# Shaping an antibody interface against a DUF3489 domain-containing protein

The starting design was an antibody Fv modelled against a DUF3489 domain-containing protein from Hyphomicrobiales, with its heavy chain (HC) supplying most of the interface and its light chain (LC) alongside. Everything said here about structures and binding outcomes comes from computational prediction, not measurement.

Target: MAPGRGEPPVTKISKSSKNAVASTKAQKIISLLQRNAGATIAELSKATGWQAHSVRGFLSGTLKKRGFQIKSSQKEGKPRRYVIAGGDQ

Starting design: VH: EVQLVESGAEVKKPGSSVKVSCMASGGSFSNSAFSWVRQAPGQGLEWMGGIILRFGLTNYAQKFQGRVTITADASTSTVYMELSSLRSEDTAVYYCARDRSVDDDDEGNDAMDVWGQGTTVTVSS VL: QSALTQPASLSGSPGQSITISCSGSSSNIGIGDYVSWYQQHPGKAPKLIIYDVSKRSSGVSDRLSGSKSGTTASLTISGLQAEDEADYYCSSRTSGGKAVFGGGTKLTVL

This is the structural model for those sequences.
């Protein structure tokens, strides 16, 4: 159940700047999603040690509640890639 | 192998607009992202904005929000940057740049690995 | 103000090593963030030399290396040569996928 160290602290923590939220794994996900190529669920899972369902929950729940806009794109025969399109405002 | 060729130098009056083109050859246009970066005389590099064609996204630096528009035409493999309401402080060399491509097995990155030759835009009355 | 701070100038003698710093914050040079470095000779377009913190671009000498510690990235040039005299810029992404450049460092080889 627990994805391990660096639980996503973003939406459940009291009103602090997201720059002050020091979760190592949450920051890794955000950084990969800020790249122009974005990331696949598998890449995010590998970077964090989280299972795929935990990564998906973080994207659809935690990041969405923080105001991030997530876009995705999938090419034929390739896994879906996700990117931060905007938000954190 | 990938090359970016920008349009020629421009001389503009304050209050007008300029539209610089950047034609890409080689590589996959639709899988690329492009940035516009300017450099005023004697100054550093300043990121203005970019377009991520794979996701259909544009992003602009806050400083230029409302004045800059970045577009693309896939049929000609060309990216454009239009800067409106020009001021003398907009005198600069305007570069387009393309980021590194991402393969399925590589880590993606956003480094600008191919650069155009630069377009000098001079704003004077 | 630049979100990435570099020294405005540095100098070194041929054969020496120098390190150019790029100080940021957790929002642009933190855990998981990637940094790139660009070299620009006078009158030329910038050239990518380092990406993903420490990877050299094709054709870049192994005298150039990059690293990151905390919120500071570093570019080290060993065995300084006259051709290393240039302006150097770091870059990273910020919130929302926007890019930022450091203010630049003019490196003089004396």
């Amino acid at each position: 159940m627990a994805p391990g160290r660096g639980e996503p602290p973003v939406t459940k923590i009291s009103k602090s700047s997201k720059n002050a939220v020091a979760s190592t794994k949450a920051q890794k996900i955000i950084s990969l999603l800020q790249r122009n190529a974005g990331a696949t669920i598998a890449e995010l899972s590998k970077a964090t040690g989280w299972q795929a369902h935990s990564v998906r929950g973080f994207l659809s729940g935690t990041l969405k509640k923080r105001g991030f806009q997530i876009k995705s794109s999938q090419k034929e025969g390739k896994p879906r890639r996700y990117v931060i399109a905007g938000g954190d405002q | 192998e990938v090359q970016l060729v920008e349009s020629g130098a421009e001389v503009k009056k304050p209050g007008s607009s300029v539209k610089v083109s950047c034609m890409a050859s080689g590589g996959s246009f639709s899988n690329s992202a492009f940035s516009w970066v300017r450099q005023a005389p004697g100054q550093g590099l300043e990121w203005m904005g970019g377009i991520i064609l794979r996701f259909g996204l544009t992003n602009y630096a806050q400083k230029f929000q409302g004045r800059v528009t970045i577009t693309a035409d896939a049929s000609t493999s060309t990216v454009y940057m239009e800067l409106s309401s020009l001021r003398s402080e907009d005198t600069a060399v305007y570069y387009c740049a393309r980021d590194r491509s991402v393969d399925d097995d590589d880590e993606g990155n956003d480094a600008m690995d191919v650069w155009g030759q630069g377009t000098t835009v001079t704003v004077s009355s | 103000q630049s979100a990435l701070t570099q020294p405005a100038s540095l100098s070194g003698s041929p054969g020496q090593s120098i390190t150019i710093s790029c100080s940021g914050s957790s929002s642009n040079i933190g855990i998981g963030d990637y940094v790139s470095w660009y070299q620009q000779h006078p009158g030329k377009a910038p050239k990518l030399i380092i990406y993903d913190v420490s990877k050299r671009s094709s054709g870049v000498s192994d005298r150039l290396s990059g690293s990151k510690s905390g919120t500071t990235a570093s570019l080290t040039i060993s065995g300084l040569q006259a051709e290393d005299e240039a302006d150097y810029y770091c870059s990273s992404r910020t919130s929302g996928g926007k890019a930022v450049f450091g203010g630049g460092t003019k490196l003089t080889v004396l």

Numbering runs sequentially along each chain, not by an antibody scheme. Binder residues are marked HC or LC, and unmarked residues belong to the target.

HC Phe55, in CDR-H2, lay across the target's strands. The target loop bearing Arg35 and Asn36 met HC Asp99, HC Gly108 and HC Asp110 of CDR-H3, while LC Asp52 formed a salt bridge with Arg35.

## The heavy-chain loops and their neighbours

The first candidate combined HC F55L, V102F and N109F with LC T94F. HC Phe55 had covered Ala37, Ser72, Ser73, Arg81 and Val83, and HC Val102 had touched Ala37; the other two grazed Arg35 and Gln34, respectively. The set made for a far worse predicted binder than the start. HC Leu55 no longer reached Ala37 or Arg81, although HC Phe102 met Arg81. Losing the broad ring at HC position 55 was a plausible cause, but was not isolated.

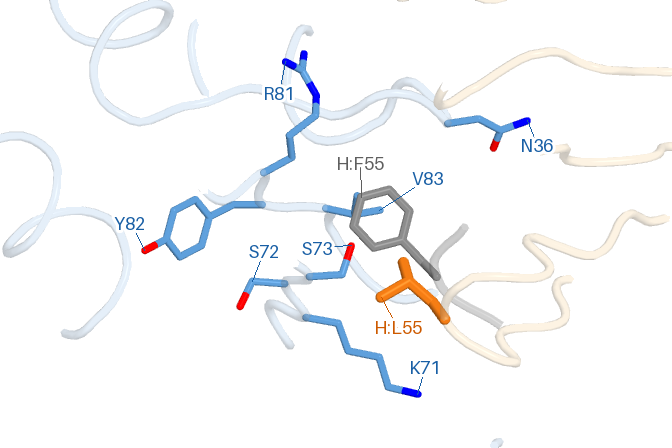
HC F55L near Ser72, Ser73, Arg81 and Val83, with the old side chain gray, the new one orange and target residues blue. Only one of the repeated predictions is pictured each time, with dashes for its possible hydrogen bonds; some don't hold up in repeat predictions, and the text doesn't count them.

HC A33V, I52Y, G108A and N109H changed two residues resting on Asn36 and two beside Arg35. The computed verdict was worse. HC Tyr52 added a hydrogen bond to Asn36, but HC Phe55 lost its backbone bond to Lys71. The larger side chains may have nudged CDR-H2 out of place.

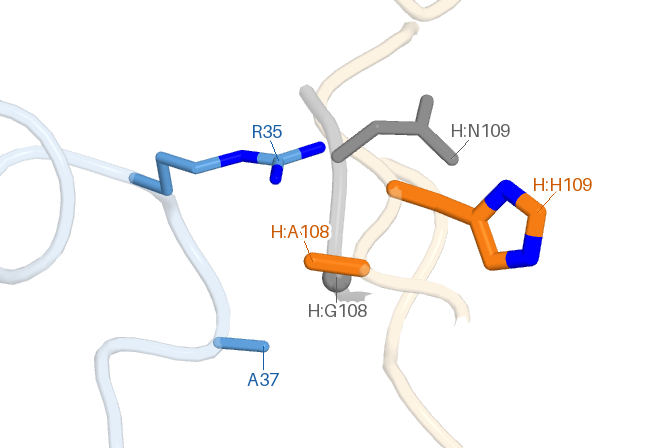
HC N109H and G108A beside Arg35 and Ala37.

HC L57I and D110L came with LC G32L and Y34P. HC Leu57 had touched Lys71 and Ala85, HC Asp110 had held Arg35 and Asn36, LC Gly32 had skimmed Lys28 and Ser31, and LC Tyr34 had leaned on Arg35. These mutations were predicted to impair binding. HC Ile57 kept its neighbours, but the other three lost steady contact, and the LC Asp52 salt bridge disappeared. A looser hold around Arg35 was the likely cost.

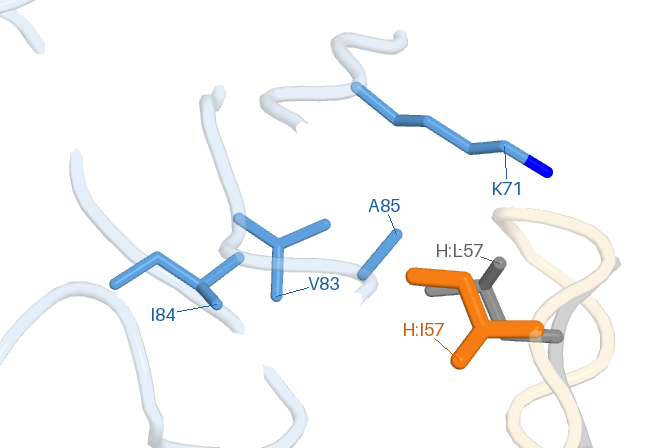
HC L57I beside Lys71, Val83 and Ala85.

HC D99Y, G108R and D110Y, with LC S95N, replaced residues that had hydrogen-bonded to Arg35, Asn36 or Asp88. The candidate was classed as lowering predicted affinity. HC Tyr110 bonded to the backbone of Gln34 and Arg35, and LC Asn95 to Gln34, but the original bonds were lost, as was the Arg35 salt bridge. The new contacts apparently could not replace that polar network.

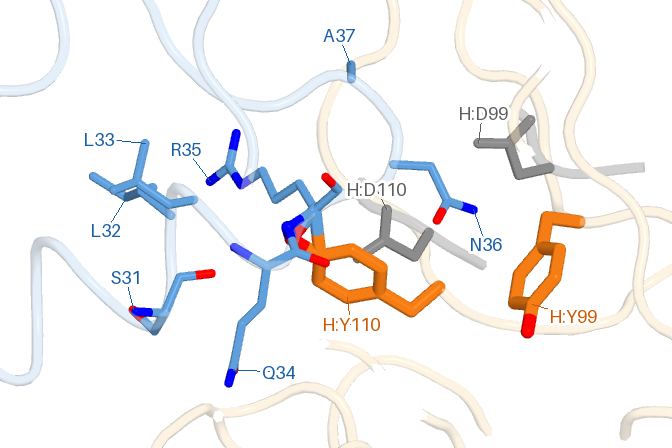
HC D110Y and D99Y around Gln34, Arg35 and Asn36.

Next came HC I52D, S101G and E107R with LC T94S. HC Ile52 had rested on Asn36, HC Ser101 had no regular partner, and the others brushed Arg35 and Gln34. In the prediction, this candidate fell far short of the best design so far. It could not be placed reliably on the target, so no contacts explained the loss.

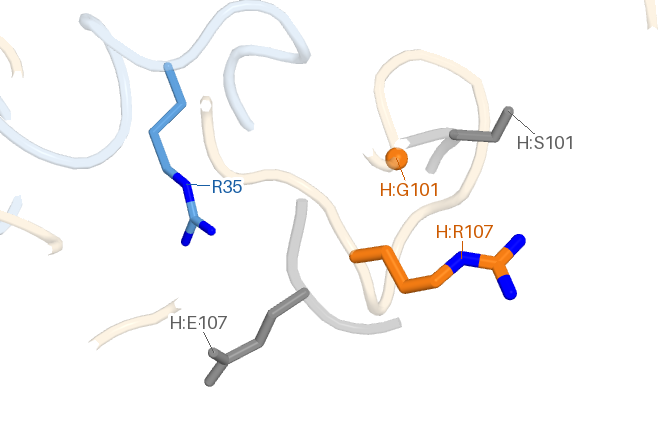
HC E107R and S101G near Arg35, superimposed on the earlier design's pose.

HC F55I and D104Y replaced the ring lying across the strands and an aspartate touching Lys78. The pair made for a much poorer modelled binder, leaving the starting design in place. Again the binding position was uncertain. Both aliphatic replacements of HC Phe55 had accompanied large losses, suggesting that a flat aromatic face suited this surface, though neither was tested alone.

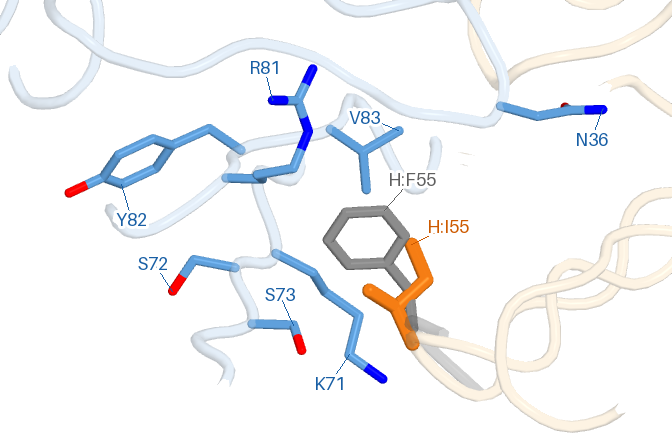
HC F55I near Ser72, Arg81 and Val83, superimposed on the earlier design's pose.

## The rim of the interface

LC G96P altered a CDR-L3 glycine that only grazed Gln34, Ile84 and Ala85. The computed call was better, and the mutation was carried forward. The proline settled against Gln34, Val83 and Ile84. Its ring probably supplied nonpolar contact while restricting the loop's flexibility.

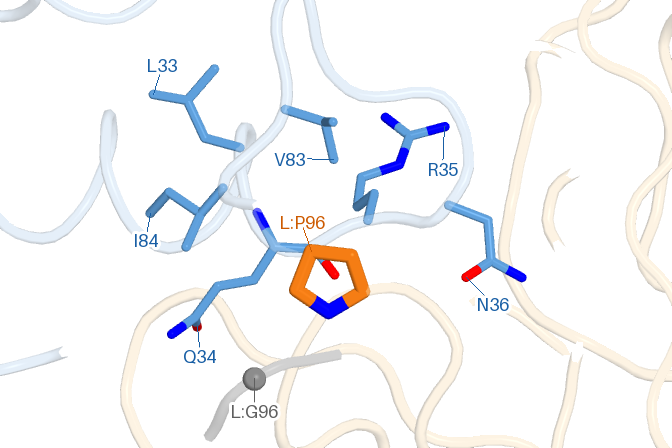
LC G96P near Gln34, Val83 and Ile84, with the old binder superimposed on the new pose.

HC N31D replaced an asparagine hydrogen-bonded to Lys75. It made essentially no difference to predicted binding and was not kept. A salt bridge took the hydrogen bond's place, and HC Arg54 lost contact with Ser73. Charge pairs often gain little over hydrogen bonds because water competes for both partners, which may have applied here.

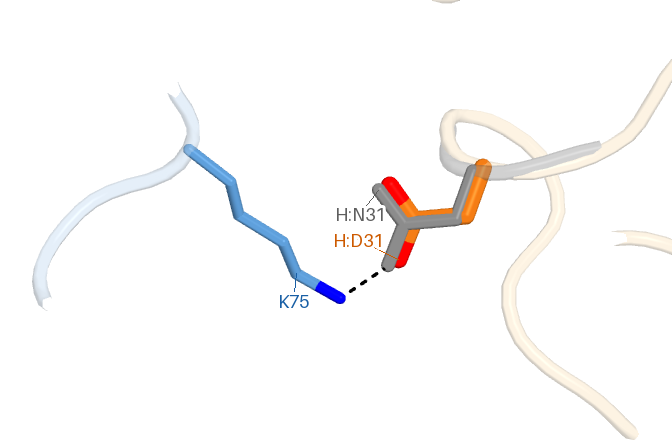
HC N31D beside Lys75.

HC L57W enlarged the leucine lying against Lys71 and Ala85. The candidate was classed as sharply lowering predicted affinity. Yet tryptophan kept those neighbours and added Val83, while HC Tyr60 and LC Lys98 gained bonds to Asp88. The contacts did not explain the result, though the large ring may have fitted awkwardly.

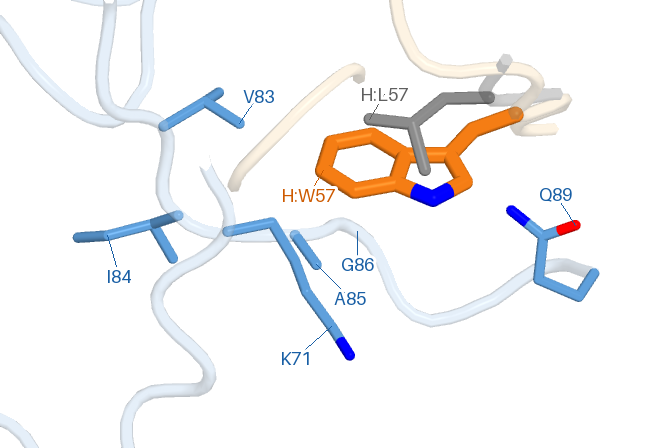
HC L57W near Lys71, Val83 and Ala85.

HC G108Q added a side chain where glycine made a backbone hydrogen bond with Arg35. As modelled, it performed like the best design so far and was set aside. The bond survived, and glutamine also leaned on Arg35, a contact that apparently added little.

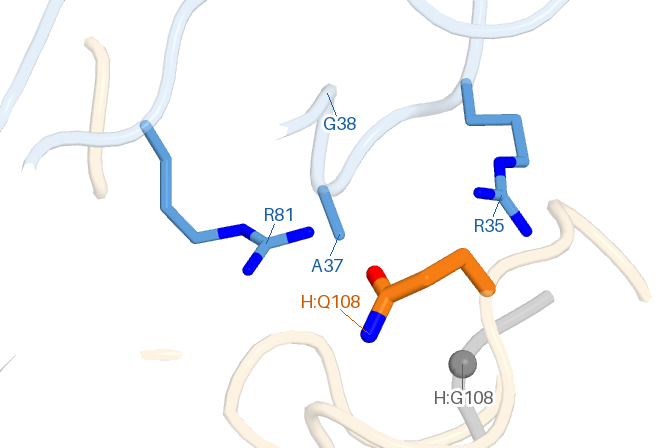
HC G108Q near Arg35, Ala37 and Arg81.

HC L57Q put a polar amide in place of the leucine beside Lys71 and Ala85. It made for a worse predicted binder. Glutamine kept those contacts and bonded to the Gly86 backbone, but the antibody shifted. Together with the tryptophan result, this suggested a preference for a moderately sized nonpolar side chain.

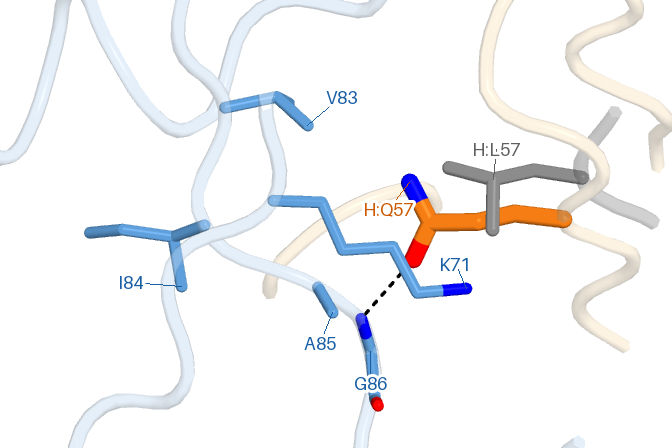
HC L57Q near Lys71, Ala85 and Gly86.

LC P96T exchanged the proline resting on Gln34, Val83 and Ile84. The predicted outcome was worse, so proline stayed. Threonine merely brushed Gly86, and a new bond from LC Arg93 to Gln34 seemingly did not compensate. This supported a role for proline's packing or rigidity.

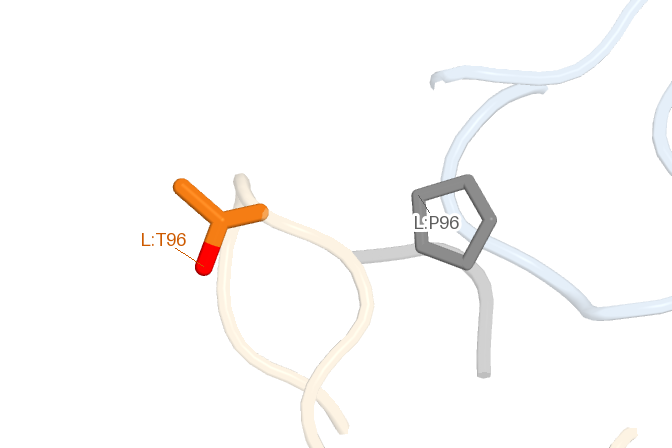
LC P96T, with the old binder superimposed on the new pose and no target residue near enough to draw.

## The Asn36 loop and its surroundings

HC A33R and I52R placed arginines at two positions touching Asn36. The pair was predicted to improve binding and was carried forward. Both still touched Asn36, and HC Arg52 reached the Ala85 backbone. The antibody shifted, gaining bonds to Gln34, Asp88 and Gln89 and separating HC Arg54 from the similarly charged Lys75, while losing the Lys71 backbone bond and the Lys78 contact. Arginine's reach may have favored this arrangement, but neither mutation could be credited alone.

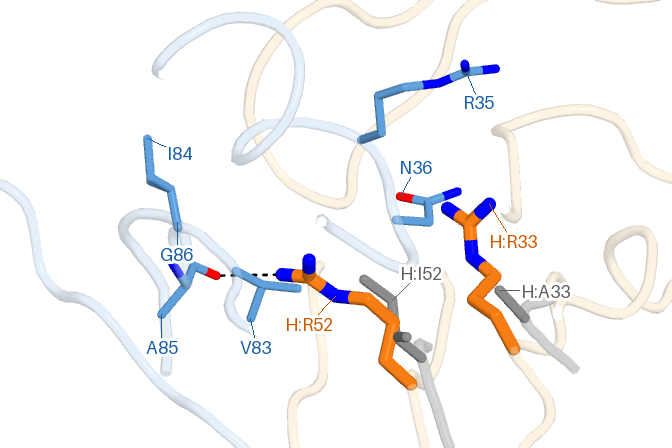
HC I52R and A33R near Asn36, Ile84 and Ala85.

HC N31D, R33A, R54I and E107Y followed. HC Asn31 had touched Lys75, and HC Arg33 had touched Asn36. HC Arg54 had lain against Ser73, Lys75 and Arg81, and HC Glu107 near Glu43. The candidate was classed as raising predicted affinity and became the best design so far.

In another shifted pose, HC Asp31 paired with Lys75, and HC Ala33 still met Asn36. HC Ile54 touched Ala37 and kept the backbone bond to Ser73, while HC Tyr107 lay against the helical residues Leu32 and Ala47. Removing like charges near Arg81 and Glu43 and adding nonpolar contact probably outweighed the light chain's lost hold on Arg35, although the individual contributions were unresolved.

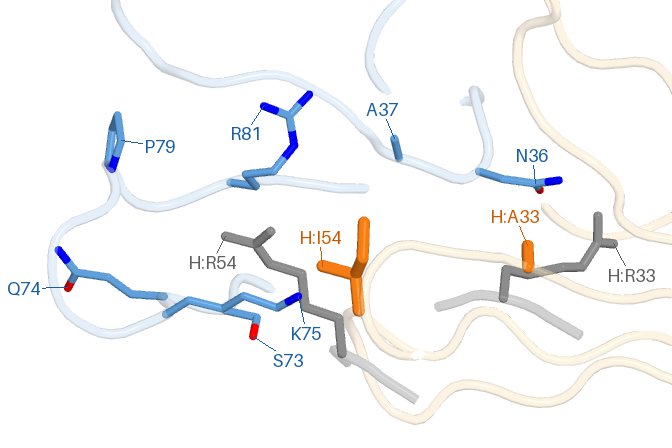
HC R54I and R33A near Asn36, Ala37, Ser73 and Arg81.

LC D33Y changed an aspartate that by then had no lasting target contact. The candidate was predicted to perform like the best design so far and was not kept. Tyrosine found no steady partner either, which probably explained the result, although HC Asn59 lost a hydrogen bond to Asp88.

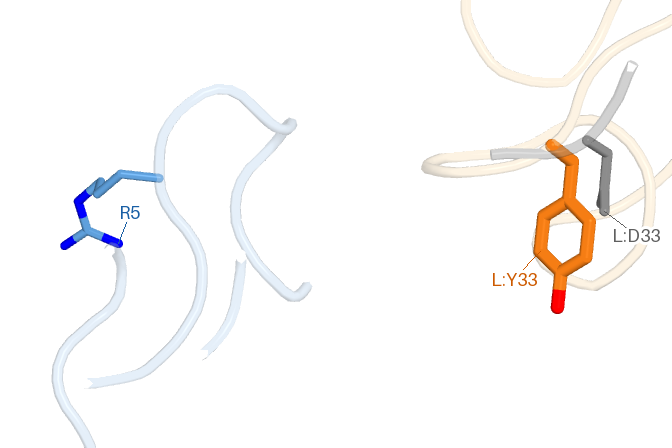
LC D33Y with Arg5 of the target.

## What the target favored

The overall best design carried HC N31D, I52R, R54I and E107Y with LC G96P. It was predicted to bind far better than the start, with a confidently modelled interface.

Final design: VH: EVQLVESGAEVKKPGSSVKVSCMASGGSFSDSAFSWVRQAPGQGLEWMGGIRLIFGLTNYAQKFQGRVTITADASTSTVYMELSSLRSEDTAVYYCARDRSVDDDDYGNDAMDVWGQGTTVTVSS VL: QSALTQPASLSGSPGQSITISCSGSSSNIGIGDYVSWYQQHPGKAPKLIIYDVSKRSSGVSDRLSGSKSGTTASLTISGLQAEDEADYYCSSRTSPGKAVFGGGTKLTVL

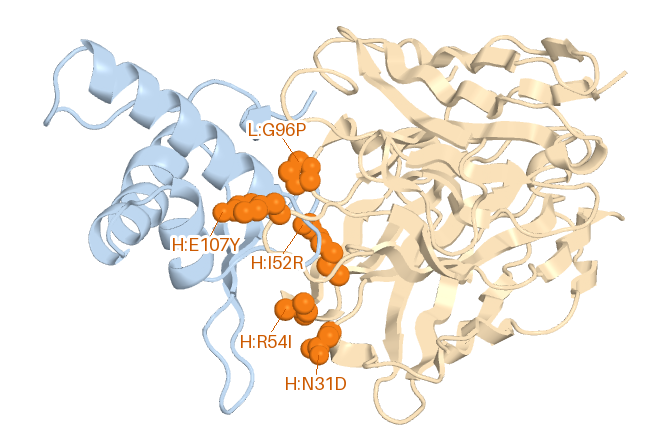
The final complex, with the target pale blue, the binder pale orange and side chains differing from the start as orange spheres.

The predictions favored an aromatic HC Phe55 across the strands, a medium-sized nonpolar HC Leu57 beside Lys71 and Ala85, and a compact LC Pro96 against Ile84. Single mutations supported the last two most directly. Around Arg35 and Asn36, the favored designs kept the hydrogen bonds of HC Asp99, HC Gly108 and HC Asp110.

Grouped mutations pointed to a long hydrogen-bond donor at HC position 52 and to uncharged packing residues at HC positions 54 and 107. HC Asp31 and LC Lys98 complemented the charges of Lys75 and Asp88, although the aspartate was neutral in effect when tested alone.

The predictions argued against aliphatic replacements at HC position 55, bulky or polar ones at HC position 57, disruption of the bonds around Asn36, and like charges facing Arg81 or Glu43. Extra contacts alone did not ensure better predicted binding.